# Antibody Fv variants against the phosphocarrier protein HPr

The target was the phosphocarrier protein HPr from Bacillaceae.

Target sequence: MIERQITISIENGLHARPAAELVKKLNQFKSTVSFYDGEKKINPKSVLSMMTSSIKQGQTIRVVVDGIDEEETMDWLTNNL

Starting design: VH: EVQLVQSGAEVKKPGASVKVSCKASGYTSNGFFMYWVRQAPGQGLEWIGEIEVLLGLLLFNEKFKSRATLTVDTSTSTAYLELSSLRSEDTAVYYCARDDDDIYWGQGTLVTVSS VL: DIQMTQSPSSLSASVGDRVTITCKASQNIYSFLAWFQQKPGKAPKGLIRSADTLLSGVPSRFSGSGSGTDFTLTISSLQPEDFATYYCQQNADYPQTFGQGTKVEIK

All structures and outcomes described here were computed predictions, and none was measured in an experiment.

## The rim near HPr A16, K24 and K25

The first design carried L59I in CDR-H2 of the heavy chain (HC; the light chain is LC, and each is numbered sequentially). HC L59 only grazed HPr A16. The variant came out about level with the start in the prediction. Isoleucine grazed A16 too, so rearranging the branches of such a peripheral side chain probably mattered little. Elsewhere, LC R49 came close to the similarly charged HPr R17. The starting sequence remained the working design.

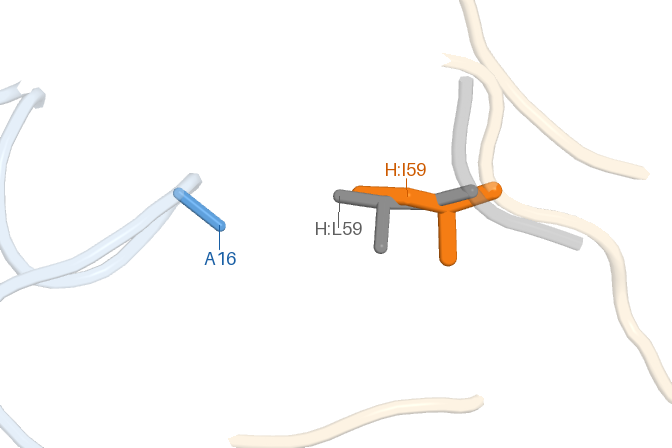
HC L59I beside HPr A16, with the old side chain in gray, the new one in orange and the target in blue. These views use one predicted model apiece and draw its polar contacts as dashes; the text counts only contacts that most of the models share.

In CDR-H3, HC D101E lengthened an aspartate that made only marginal contact with HPr K24. Predicted binding was essentially unchanged, and the substitution was not kept. Glutamate might have reached farther toward the lysine, but its contact stayed just as faint.

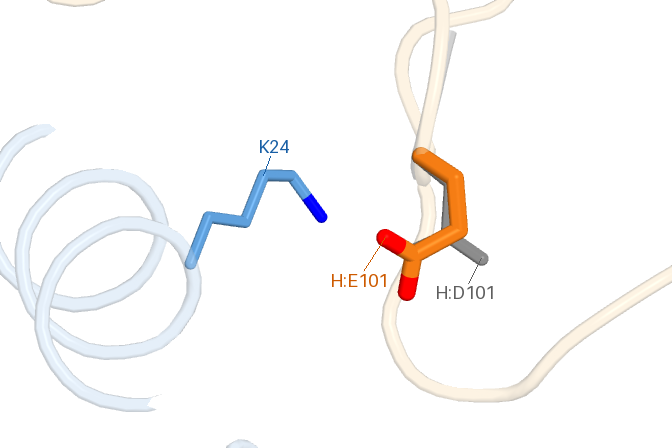
HC D101E shown with HPr K24.

LC D52E made the same exchange in CDR-L2, where the aspartate formed a salt bridge with HPr K25. This was predicted to weaken binding, so aspartate stayed. The variant could not be placed reliably on the target, which left no trustworthy contacts to explain the result. Keeping the charge was evidently not enough in this background.

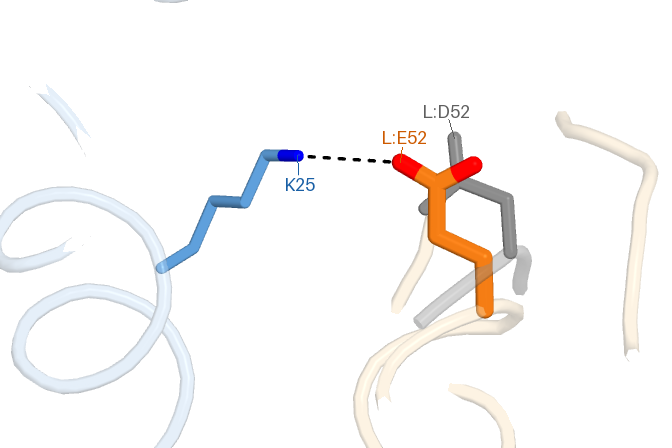
LC D52E shown with HPr K25.

## The heavy chain around HPr A16

HC L57F put an aromatic ring in place of a CDR-H2 leucine that had no consistent contact with HPr. The prediction put it on a par with the working design, and it was set aside. The ring found no lasting partner either, while packing was lost between HC L55 and HPr M51 and between LC Y94 and HPr R17. Those contacts were apparently dispensable here.

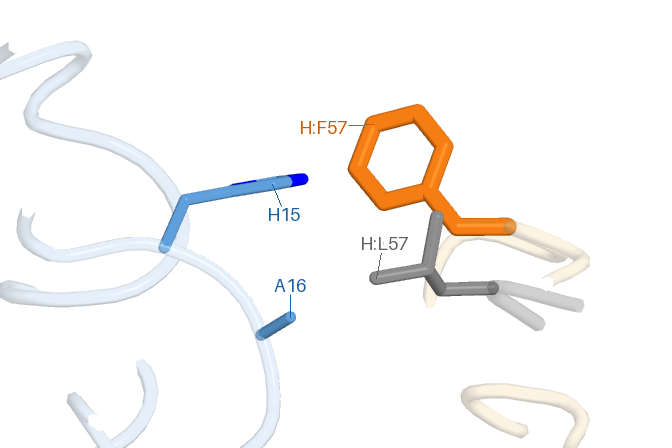
HC L57F with HPr H15 and A16.

HC F33Y added a hydroxyl to the CDR-H1 ring that lay against HPr A16, R17, A20 and M51. This design was expected to be a weaker binder, and phenylalanine was retained. No dependable binding geometry emerged, so the reason is uncertain. One possibility is that the snug, largely nonpolar site offered a hydroxyl neither room nor a hydrogen-bond partner to compensate for leaving water.

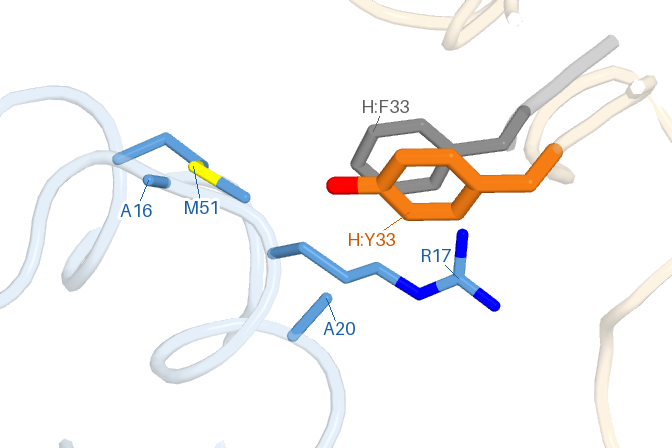
HC F33Y among HPr A16, R17, A20 and M51.

## The light chain around HPr E21 and N80

The next design combined LC S31H in CDR-L1 with LC N91S in CDR-L3. LC S31 hydrogen-bonded to HPr N80 through both backbone and side chain, while LC N91 rested against HPr R17 and E21 and hydrogen-bonded to the latter. Together the substitutions made no appreciable difference to predicted binding, and neither was carried forward.

The histidine packed against HPr W76 and N80 and kept a hydrogen bond to N80. The smaller serine at LC 91 still touched HPr R17 but no longer reached E21, and LC Y94 lost its packing against R17. A gain at one site may have offset a loss at the other, though the pair could not establish that.

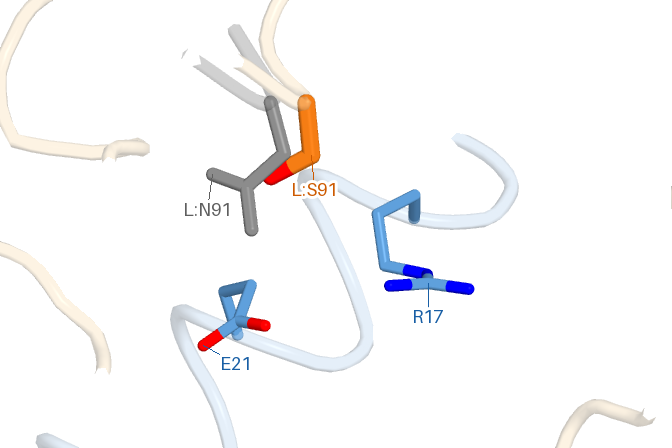
LC N91S, one of the paired substitutions, with HPr R17 and E21.

LC S31F changed that CDR-L1 serine alone, exchanging a hydrogen-bonding partner of HPr N80 for a large nonpolar ring. It came out ahead in the prediction and became the working design. The phenylalanine settled against HPr E21, L22, W76 and N80. Covering the leucine and tryptophan probably repaid the lost hydrogen bonds, since exposed polar groups can find substitute partners in water. Elsewhere, one like-charge pairing replaced another: LC D93 was no longer close to HPr E11, and LC R49 approached HPr R17.

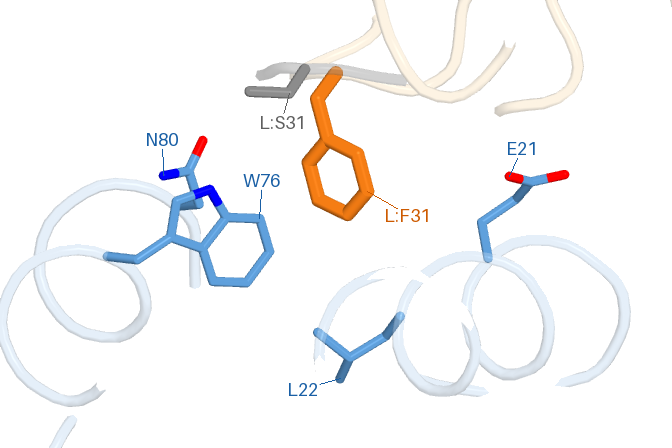
LC S31F with HPr E21, L22, W76 and N80.

Next door, LC F32L trimmed a ring that now contacted HPr I10, P18 and E21. Binding was predicted to stay much the same, and the working design kept its phenylalanine. Leucine held on to P18 and E21 but gave up I10, and the backbone of LC A92 gained a hydrogen bond to HPr H15. A smaller hydrophobic residue seemed sufficient, perhaps helped by that new bond.

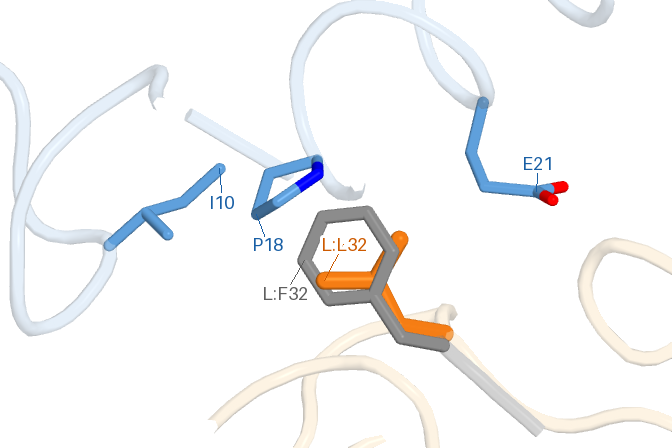
LC F32L with HPr I10, P18 and E21.

## The edges near HPr A16 and E11

HC L57F was then tried on the background containing LC F31, where the leucine brushed HPr A16. The design finished neither ahead nor behind in the prediction and was dropped. Phenylalanine again made no persistent contact, suggesting that extra bulk here had little target surface to cover.

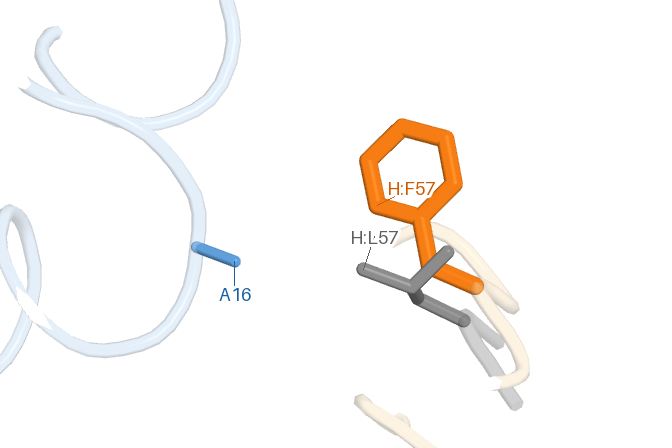
HC L57F shown with HPr A16.

LC Q27N shortened a CDR-L1 glutamine that, in the working design, only skimmed HPr E11. The expected binding strength hardly moved, so glutamine stayed. Asparagine had no regular contact with the target, and the interaction it gave up had probably contributed little.

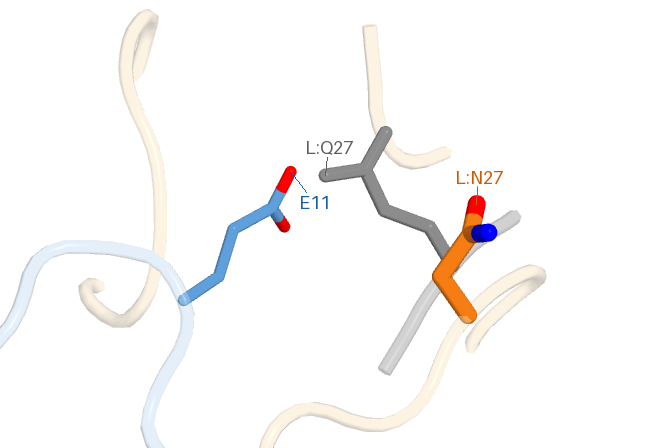
LC Q27N shown with HPr E11.

## CDR-H2 and HPr M51

HC E52F replaced a glutamate that leaned on HPr M51 without forming a salt bridge to the target. The substitution was predicted to strengthen binding and joined LC S31F in the working design. The ring kept the M51 contact and extended to HPr V47. Both are nonpolar, so they likely suited phenylalanine better than a carboxylate, which is costly to strip of water.

Other contacts shifted as well. HC L59 packed against HPr A16, HC D100 formed a salt bridge with HPr K24, and LC R49 was no longer close to that lysine, while HC L55 lost touch with HPr M51.

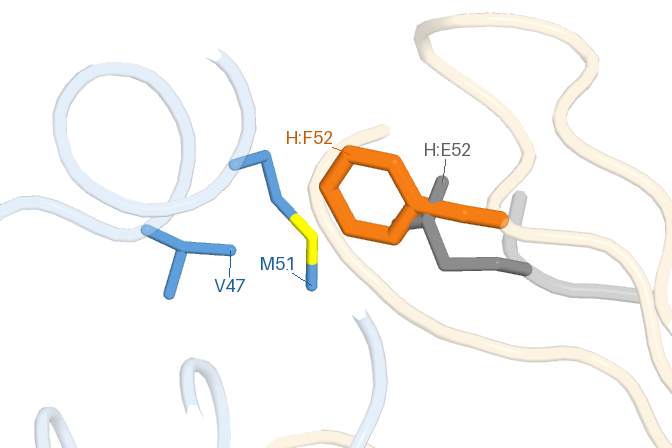
HC E52F with HPr V47 and M51.

## The polar surface from HPr N12 to K25

LC D52E was tested on this updated working design, in which the aspartate still paired with HPr K25. This time the prediction showed no real change, and the substitution was not adopted. Glutamate made no stable target contact, and LC R49 was again near HPr K24. The salt bridge thus appeared expendable in this background. The added hydrophobic contacts may have made the complex more tolerant than the starting design had been.

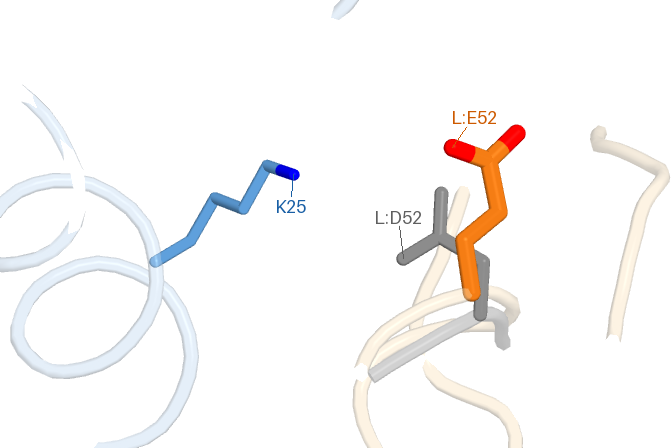
LC D52E beside HPr K25.

Another design neutralized a pair of aspartates through LC D52Q and LC D93N. The former had bridged to HPr K25, and the latter, in CDR-L3, had hydrogen-bonded to HPr N12. It was expected to bind about as well as the working design, which was left alone. Glutamine did not engage the target, asparagine preserved the N12 bond, and HC L59 lost its packing against HPr A16. Neither negative charge looked essential, although the two were only removed together.

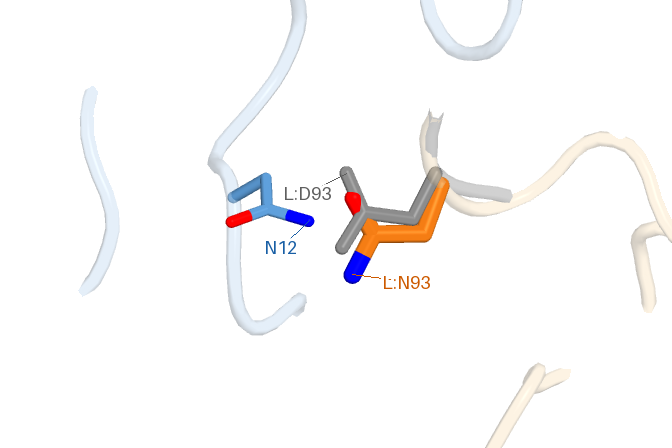
LC D93N, one of the paired substitutions, with HPr N12.

HC D99E added a methylene to the CDR-H3 aspartate that both packed against HPr R17 and formed a salt bridge with it, close to the negatively charged HPr E21. The design came out far behind in the prediction and was discarded.

Glutamate kept the salt bridge and stayed near E21, but the packing against R17 disappeared. The bridge from HC D100 to HPr K24 and the contact of HC L59 with HPr A16 went too. LC Y94 gained packing against HPr H15 and LC R49 no longer sat near R17, evidently without compensating. The longer acid probably could not reach the arginine without disturbing the surrounding fit. A surviving salt bridge did not make the substitution harmless.

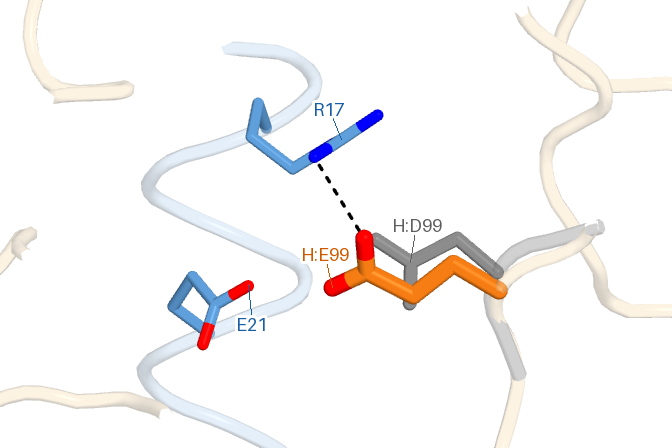
HC D99E with HPr R17 and E21.

LC R49H, in the framework, was combined with LC D93S. The arginine formed a salt bridge with HPr E21 but also lay near the positive HPr R17, and the aspartate hydrogen-bonded to HPr N12. The resulting design was expected to be a stronger binder, and both substitutions were carried forward.

Histidine rested against HPr K24, while serine had no sustained target contact. K24 now formed a salt bridge with HC D99 in place of those with HC D100 and D101. LC S50 gained packing against HPr K25, and HC L59 lost it against A16. A shorter, mostly neutral histidine may have eased repulsion among the target's basic residues, but neither substitution was tested alone, so the predicted gain belonged to the pair.

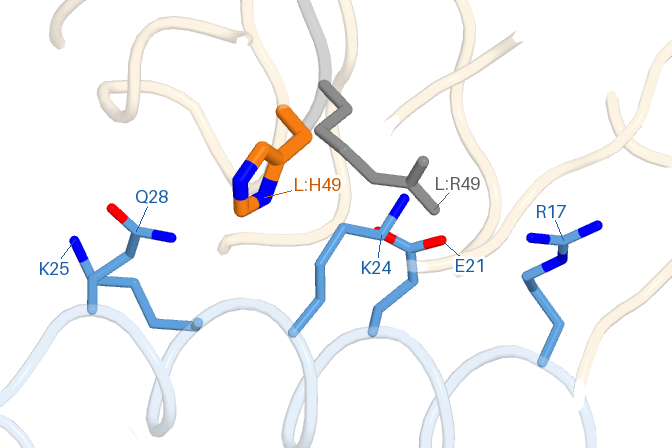
LC R49H, one of the paired substitutions, with HPr R17, E21, K24, K25 and Q28.

## The interface as a whole

The best design overall contained HC E52F together with LC S31F, R49H and D93S. It came out far ahead of the start in the prediction, with a confidently modelled interface.

Final design: VH: EVQLVQSGAEVKKPGASVKVSCKASGYTSNGFFMYWVRQAPGQGLEWIGEIFVLLGLLLFNEKFKSRATLTVDTSTSTAYLELSSLRSEDTAVYYCARDDDDIYWGQGTLVTVSS VL: DIQMTQSPSSLSASVGDRVTITCKASQNIYFFLAWFQQKPGKAPKGLIHSADTLLSGVPSRFSGSGSGTDFTLTISSLQPEDFATYYCQQNASYPQTFGQGTKVEIK

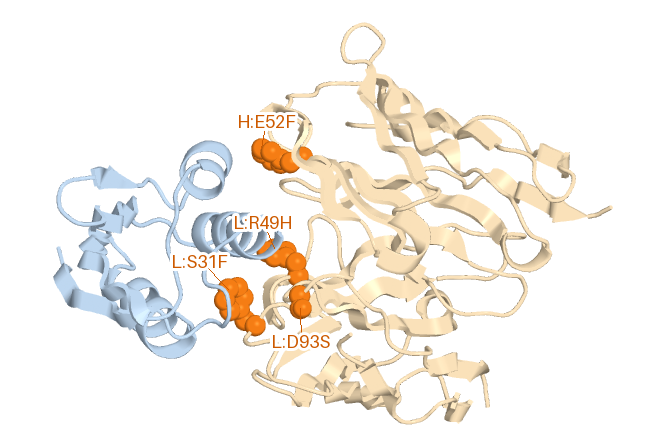
The final complex, with HPr in pale blue, the antibody in pale orange and the side chains that differ from the start as orange spheres.

The predictions favored a binder that covered the nonpolar patches of HPr with nonpolar rings: phenylalanine at LC 31 against HPr L22 and W76, and at HC 52 against HPr V47 and M51. HC 33, over HPr A16, R17, A20 and M51, preferred phenylalanine to tyrosine, whereas LC 32 accepted phenylalanine or leucine.

At the charged center, they favored the short aspartate at HC 99, which ended up bridging HPr R17 and K24. Histidine at LC 49 together with serine at LC 93 was preferred to the original charged residues. The modelled interface also included HC E50 paired with HPr R17, HC L54 and L55 against HPr L48, LC Y30 along HPr S9 to E11, and LC Y94 at HPr A16 and R17, though these positions were never varied.

The changes tried at HC 57, 59 and 101 and at LC 27 offered little. Aspartate was the safer choice at LC 52, although its salt bridge appeared optional in later backgrounds. What the predictions most clearly argued against was enlarging a closely fitted residue near HPr R17, whether by a hydroxyl at HC 33 or, above all, a methylene at HC 99.